Fitting a helical minibinder to an MmcQ/YjbR family protein

A surface that mixes aromatic, polar and charged side chains poses a chemical problem: a binder must cover the nonpolar groups while supplying partners for the polar groups it removes from water. Here that surface is formed by the strands and loops of an MmcQ/YjbR family DNA-binding protein from Pseudomonadota, and the binder is a helical protein of 82 residues.

Target sequence: MSIVDDIKDRANQYADVEQGQSCSQTSFKTNKKAFLFIGEQGGRHKAMFKLSASKAEAIELAKAEPKNYQAGSGAWVTARFSDEEPMPTKRWQIWLEESYSLSAKK

Starting binder sequence: RKLSKEEVEDAKDVVLGFLIDFRDEIRELKGRSVESVIAEMLKKPEFKKNYEKALKTVAKDYGISEEEARKVLEDYFRDVLQ

The predicted pose of the binder on its target:
């Protein structure tokens, strides 16, 4: 099972989740707000997460690993990875939980 | 009507979804004005199609004019180009 399947499976386990399509990416929403976009680009997996508390970590990762992480002024950050060089499990679990929690708030 | 700050942020997430495949191309134009970047991207038919869908969707979902929705799209570009 690929890391992309693991992330999608976890996203679907949250309450009130709607899966959809945004261009070539799979979207996951709760409370009509997206919390994950995930798919393929340029031969690698790409996932986008909405962050607040973890945004500072993402900014530092974007400086240290600019080919793997992109972070700007907005809340959404991008991770690019592969099955051979995956996102650390703890990192994507924490980022996904944070992103879901931000969109699940009313 | 006018969107609250929270509604603007939510609407920008909708815009993100429509334009997500073009985000890298937009970022390659860093250093140019938002208006110039949008004009350049609108020359691409696939982008134009998704841009117009985003505009109409935001206007419909938030009950605002297309003029007000365009400001949301500009704000999205401002975020991406930073």
């Amino acid at each position: 099972m690929s890391i992309v399947d693991d992330i999608k499976d976890r996203a679907n386990q949250y309450a009130d989740v709607e899966q959809g399509q945004s261009c070539s990416q799979t979207s996951f929403k709760t409370n009509k707000k997206a919390f994950l976009f995930i798919g393929e680009q340029g031969g690698r997996h790409k996932a986008m997460f909405k962050l607040s508390a973890s945004k500072a970590e993402a900014i530092e990762l974007a400086k240290a690993e600019p080919k793997n992480y992109q972070a700007g002024s907005g809340a959404w950050v991008t991770a690019r990875f592969s099955d051979e060089e995956p996102m650390p499990t703890k990192r994507w679990q924490i980022w996904l939980e944070e992103s879901y929690s931000l969109s699940a708030k009313k | 009507r006018k969107l609250s700050k929270e509604e603007v942020e939510d609407a920008k997430d909708v815009v993100l979804g429509f334009l997500i495949d073009f985000r890298d191309e937009i970022r390659e134009l860093k250093g140019r004005s938002v208006e110039s970047v949008i004009a350049e991207m609108l020359k691409k038919p696939e982008f134009k199609k998704n841009y117009e869908k985003a505009l109409k969707t935001v206007a419909k979902d938030y009950g605002i004019s297309e003029e007000e929705a365009r400001k949301v799209l500009e704000d999205y570009f401002r975020d991406v180009l930073q």

All structures and outcomes are computed rather than measured, with each effect drawn from a comparison of predicted interfaces. Each design is made from, and compared with, the parent sequence, meaning the best so far. Residues belong to the binder unless assigned to the target.

Design 1. With glutamine in place of both Leu16 and Asp21, tyrosine in place of Phe18 and glutamate in place of Asp24, all in helix 1, the interface is predicted to bind far worse. Position 16 trades packing against target Trp76 for hydrogen bonds, position 21 loses its hydrogen bonds to target Ser24, and position 24 loses its salt bridge to target Arg80. The binder sits differently, so these losses cannot be assigned to individual changes.

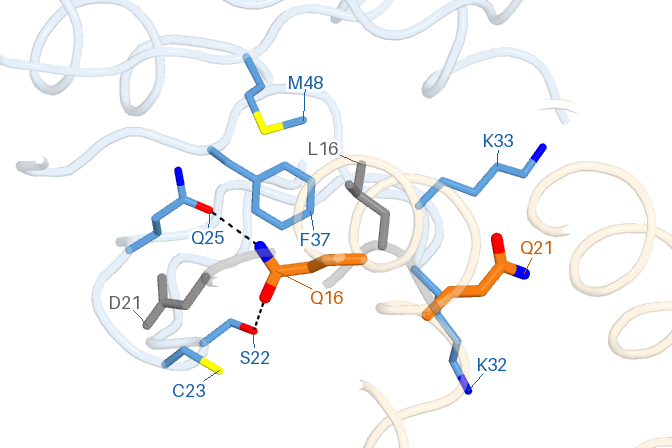
Glutamine in place of Leu16 and Asp21, with old side chains gray, new ones orange, and target residues, including Ser22, Gln25 and Phe37, blue. Dashes in these pictures mark polar contacts in a single prediction; the text goes by what most predictions agree on, which may be fewer bonds.

Design 2. The changes are methionine in place of both Asp13 and Ile20, tryptophan in place of Leu16 and alanine in place of Asp24; relative to the parent sequence, predicted binding deteriorates sharply. No reliable binding arrangement emerges. In the parent, the two aspartates pair with target Lys50 and Arg80, while Leu16 and Ile20 cover target Phe37. Removing both charges while reshaping the nonpolar patch probably disrupts that fit.

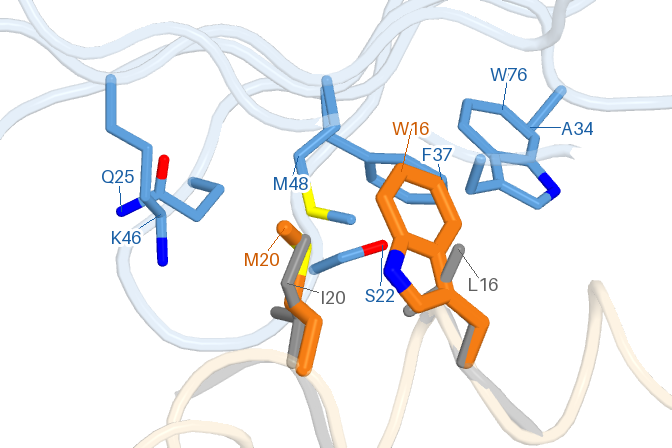
Tryptophan in place of Leu16 and methionine in place of Ile20, with target Phe37, Met48 and Trp76.

Design 3. The thing to know about glutamine in place of Gly17, valine in place of Ile20 and tyrosine in place of both Phe18 and Arg23 is that together they weaken the predicted interaction. Gln17 hydrogen-bonds to target Lys29, and Tyr23 lies against target Met48 as the arginine does. The shorter Val20 loses that methionine contact but gains a backbone hydrogen bond to target Lys46. These mixed shifts do not clearly explain the decline.

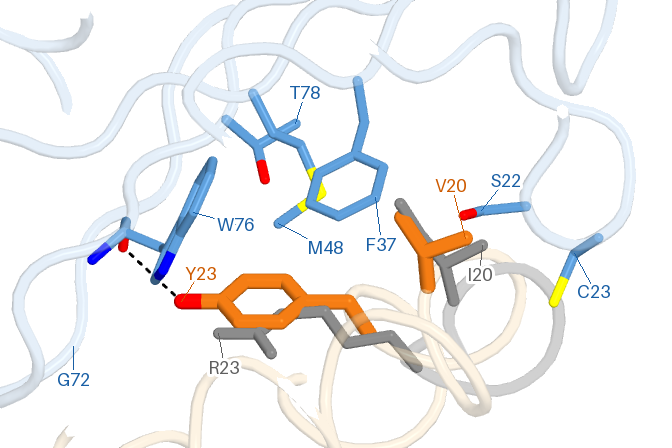
Valine in place of Ile20 and tyrosine in place of Arg23, with target Phe37, Met48 and Trp76.

Design 4. Glutamate in place of Gly17 and tyrosine in place of Arg23 render the binder, by prediction, about as potent as the parent sequence. Where glycine only grazes the surface, Glu17 forms a salt bridge with target Lys29 and rests on target Phe37. Tyr23 keeps the contact with target Met48. Elsewhere Asp79 meets target Gly74, but Asp10 stops packing against target Lys33, so gains and losses may cancel.

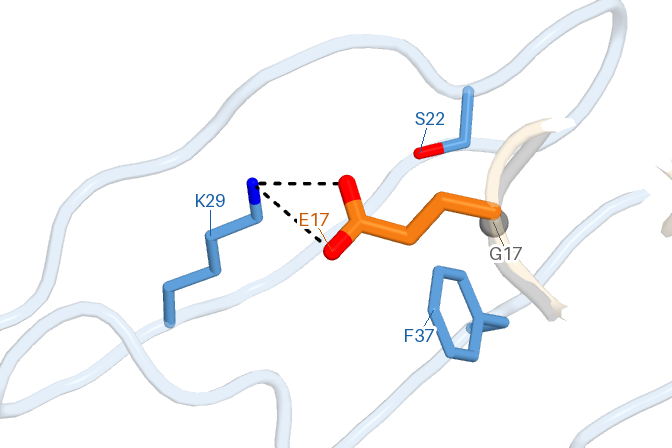
Glutamate in place of Gly17, with target Ser22, Lys29 and Phe37.

Design 5. Putting histidine in place of Leu16, alanine in place of Gly17, asparagine in place of Asp21 and lysine in place of Leu29 is expected to leave a much weaker binder. Its position on the target is uncertain. Polar histidine may be a poor match for target Phe37 and Trp76, and neutral asparagine may accept hydrogen bonds from target Ser24 less well than aspartate does.

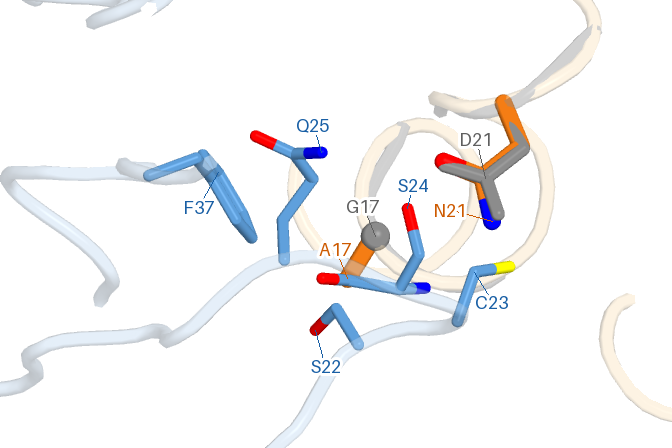
Asparagine in place of Asp21 and alanine in place of Gly17, with target Cys23, Ser24 and Phe37.

Design 6. With methionine in place of Gly17, tyrosine in place of both Phe18 and Asp21, and lysine in place of Asp24, the modelled interface binds far worse. The new contacts cannot be read reliably. A bulky ring is unlikely to reproduce the hydrogen bonds of Asp21, and Lys24 would bring a like charge toward target Arg80.

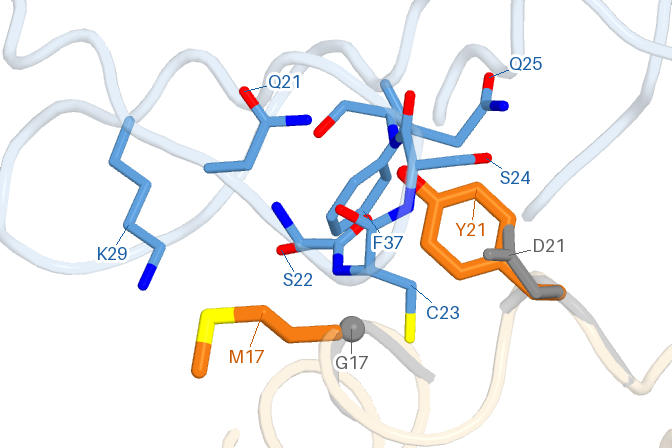
Tyrosine in place of Asp21 and methionine in place of Gly17, with target Ser24, Lys29 and Phe37.

Design 7. The changes are arginine in place of Asp61, in helix 3, and serine in place of Asp75, in helix 4; relative to the parent sequence, predicted binding improves. Neither position holds a steady target contact before or after, and Asp10 loses its packing against target Lys33, so the contacts do not explain the gain. Both changes are carried forward as the new parent sequence.

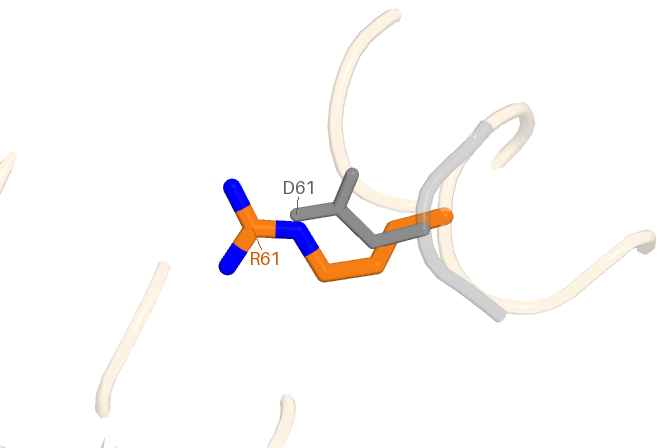
Arginine in place of Asp61, with no target residue near enough to draw.

Design 8. The main point about phenylalanine in place of Leu16, methionine in place of Phe18, isoleucine in place of Asp21 and glycine in place of Arg23 is that they greatly weaken the computed interaction. The binder finds no well-defined seat. Isoleucine's side chain cannot hydrogen-bond to target Ser24, while glycine removes the side chain covering target Met48 and may loosen the helix.

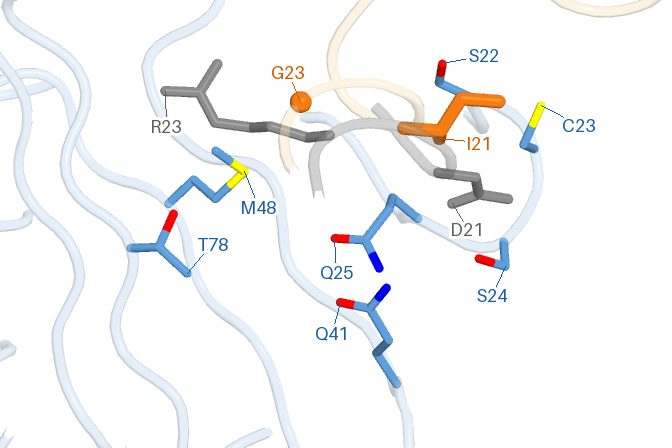
Isoleucine in place of Asp21 and glycine in place of Arg23, with target Cys23, Ser24 and Met48.

Design 9. Glutamate in place of Gly17, Asp21 and Arg23, with lysine in place of Leu29, leaves predicted potency about equal to that of the parent sequence. Glu17 pairs with target Lys29, Glu21 preserves the hydrogen bonds to target Ser24, and Glu6 gains a salt bridge to target Lys33. However, Glu23 only brushes target Met48, and Arg27 approaches the like charge of target Arg80, perhaps offsetting the gains.

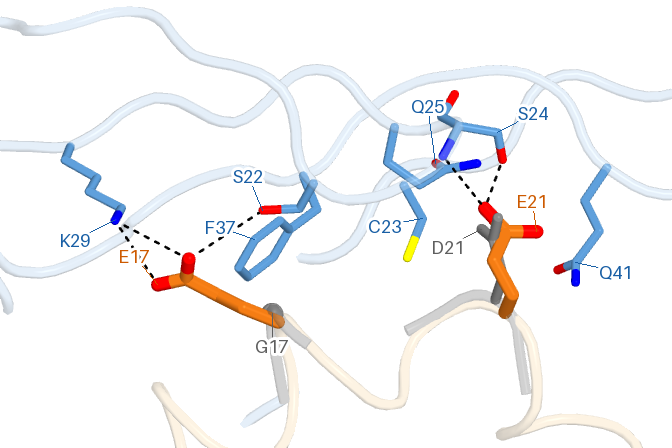
Glutamate in place of Asp21 and Gly17, with target Ser24, Lys29 and Phe37.

Design 10. Putting serine in place of Asp10 and phenylalanine in place of Gly17 is predicted to leave a far weaker binder. Ser10 gives up only a glancing contact with target Lys33. Phe17 packs broadly, including against target Gln25, Phe37 and Met48, but the binder now lies differently. The ring probably does not fit the original arrangement, and its many contacts need not mean a better interface overall.

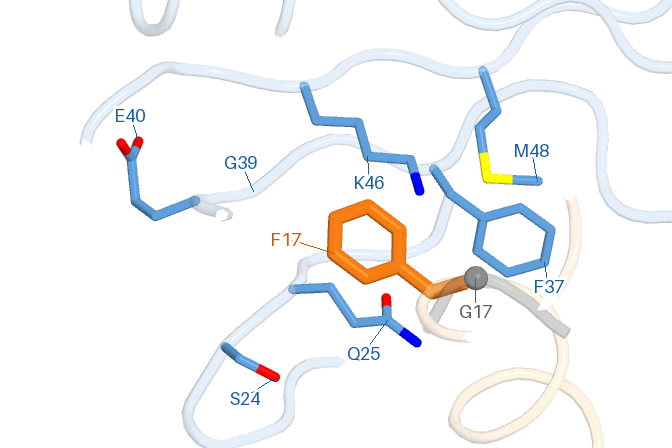
Phenylalanine in place of Gly17, with target Gln25, Phe37, Lys46 and Met48.

Design 11. With tyrosine in place of Glu6, alanine in place of Asp13 and serine in place of both Gly17 and Asp24, the interface is computed to bind far worse. No dependable complex results. The carboxylates that pair with target Lys50 and Arg80 are gone, and alanine cannot reproduce the hydrogen bond from Asp13 to target Trp76. These are plausible causes, although none is tested alone.

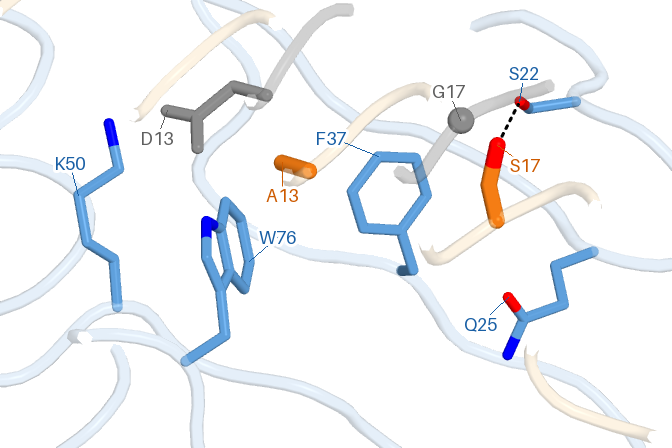
Alanine in place of Asp13 and serine in place of Gly17, with target Phe37, Lys50 and Trp76.

Design 12. The changes are tyrosine in place of Phe18 and glutamate in place of Asp21; relative to the parent sequence, modelled binding deteriorates severely. The binder cannot be placed with confidence. Phe18 only skims target Cys23, and Glu21 keeps its hydrogen bonds in design 9, so the contacts offer no clear explanation. Tolerance of the longer acid may depend on its neighbours.

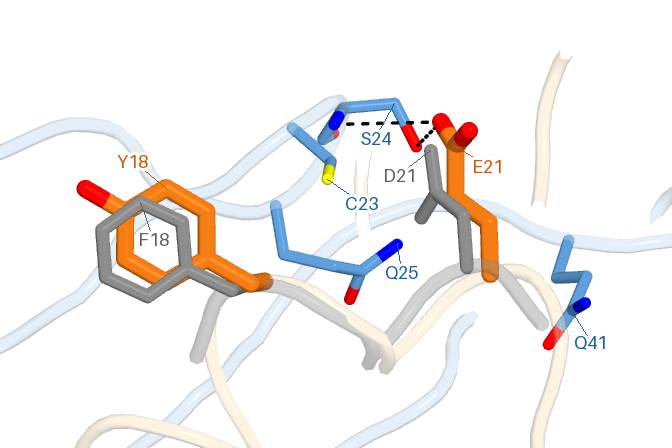
Glutamate in place of Asp21 and tyrosine in place of Phe18, with target Cys23, Ser24 and Gln25.

Design 13. The thing to know about glutamine in place of Glu6, arginine in place of Asp21, methionine in place of Arg27 and phenylalanine in place of the terminal Gln82 is that they sharply weaken the predicted interaction. The binding geometry is unresolved. Of the four, only Asp21 engages the target closely in the parent, so suspicion falls on exchanging this short hydrogen-bond acceptor for a long, positive donor.

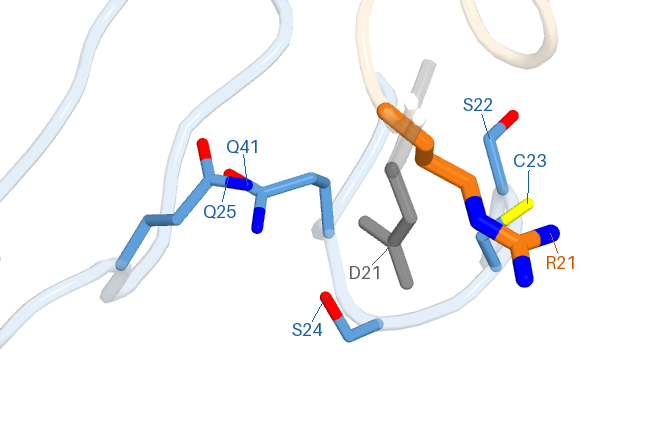
Arginine in place of Asp21, with target Cys23, Ser24 and Gln41.

Design 14. Leucine in place of Asp10, methionine in place of Phe18, serine in place of Asp24 and lysine in place of Arg27 are expected to render the binder far less potent. No trustworthy placement appears. Loss of the salt bridge between Asp24 and target Arg80 is the likeliest cause, since the other three positions make little or no target contact in the parent.

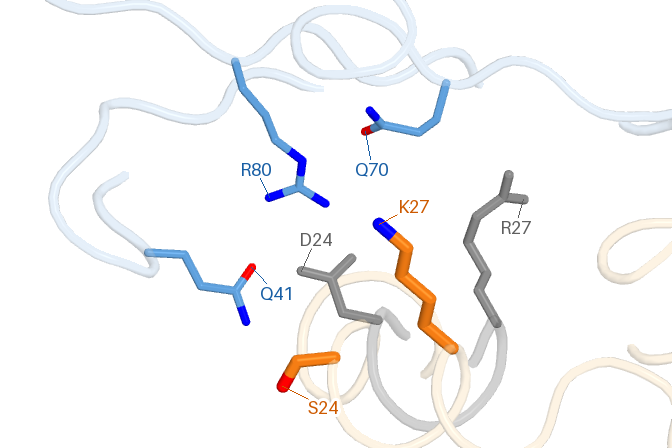
Serine in place of Asp24 and lysine in place of Arg27, with target Gln41, Gln70 and Arg80.

Design 15. Putting glutamate in place of Gly17, proline in place of Ile20 and tyrosine in place of both Phe18 and Arg23 is predicted to give a stronger binder. Glu17 pairs with target Lys29, while Tyr18 remains peripheral. Pro20 keeps the isoleucine's packing except at target Met48 and adds a backbone hydrogen bond to target Lys46. Tyr23 covers that methionine and hydrogen-bonds to the backbone of target Gly72 and Trp76. Asp21 and Asp24 gain hydrogen bonds to target Gln25 and Thr78, respectively. Since Glu17 and Tyr23 bring no net gain in design 4, proline, which often bends a helix, may seat its neighbours better, though no design isolates it. All four changes enter the parent sequence.

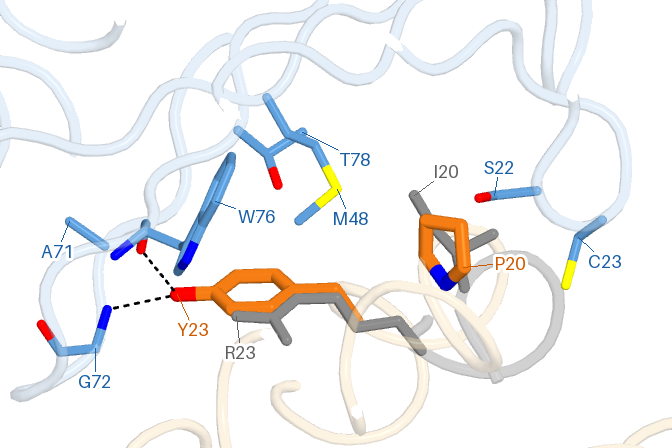
Proline in place of Ile20 and tyrosine in place of Arg23, with target Cys23, Met48, Gly72 and Trp76.

Design 16. With methionine in place of Ala59, in helix 3, and valine in place of Ile64, in a loop, the modelled interface binds worse. Neither position steadily touches the target before or after, yet Asp10 loses its salt bridge to target Lys33 and Asp13 its packing against target Trp76. Altered packing within the binder may be passed on to helix 1.

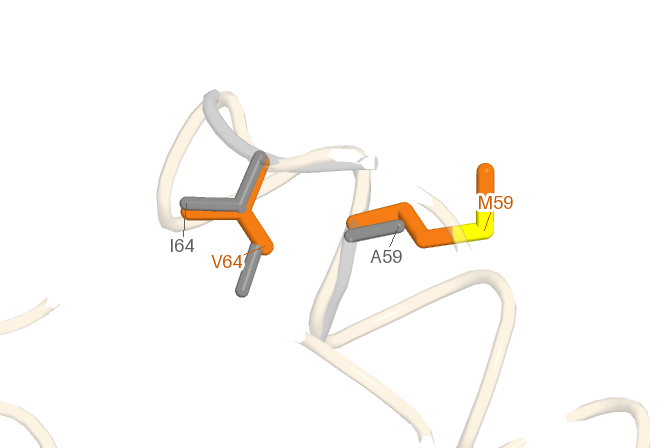
Methionine in place of Ala59 and valine in place of Ile64, with no target residue near enough to draw.

The best design overall is design 15, which carries Glu17, Tyr18, Pro20, Tyr23, Arg61 and Ser75. Its interface is modelled with confidence, and it is predicted to bind far better than the starting sequence.

Final binder sequence: RKLSKEEVEDAKDVVLEYLPDFYDEIRELKGRSVESVIAEMLKKPEFKKNYEKALKTVAKRYGISEEEARKVLESYFRDVLQ

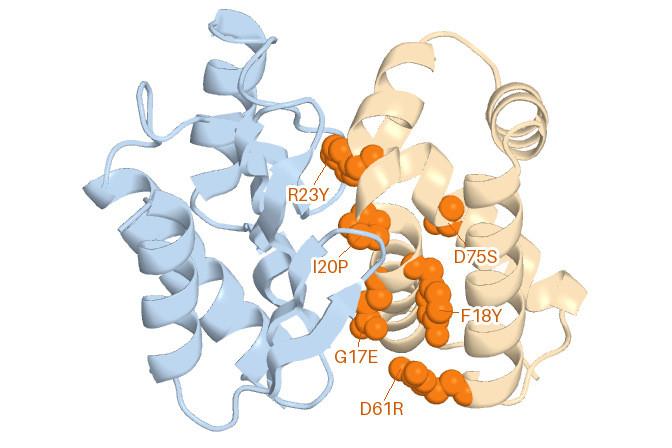
The final complex, with the target pale blue, the binder pale orange, and side chains that differ from the start as orange spheres.

The predictions favor a helix that presents a compact nonpolar patch surrounded by acids. Leu16 and Pro20 cover target Phe37, with Leu16 also reaching target Met48 and Trp76. Asp10, Asp13, Glu17 and Asp24 pair with target Lys33, Lys50, Lys29 and Arg80, respectively, and Asp21 hydrogen-bonds to target Ser24 and Gln25. Tyrosine at position 23 supplies both packing and hydrogen bonds to the target backbone. At the edges, Arg27 meets target Gln70, and Asp79 meets target Ser73 and Gly74. The changes at positions 17, 18, 20 and 23 are favored as a set, as are those at 61 and 75, outside the interface.

The predictions disfavor designs that replace Asp13 or Asp24, remove the acid at position 21, put a polar or aromatic residue at 16, or put a bulky nonpolar one at 17. Each of these warnings rests on changes made in groups. Even a conservative exchange, such as aspartate to glutamate, is best judged together with its neighbours.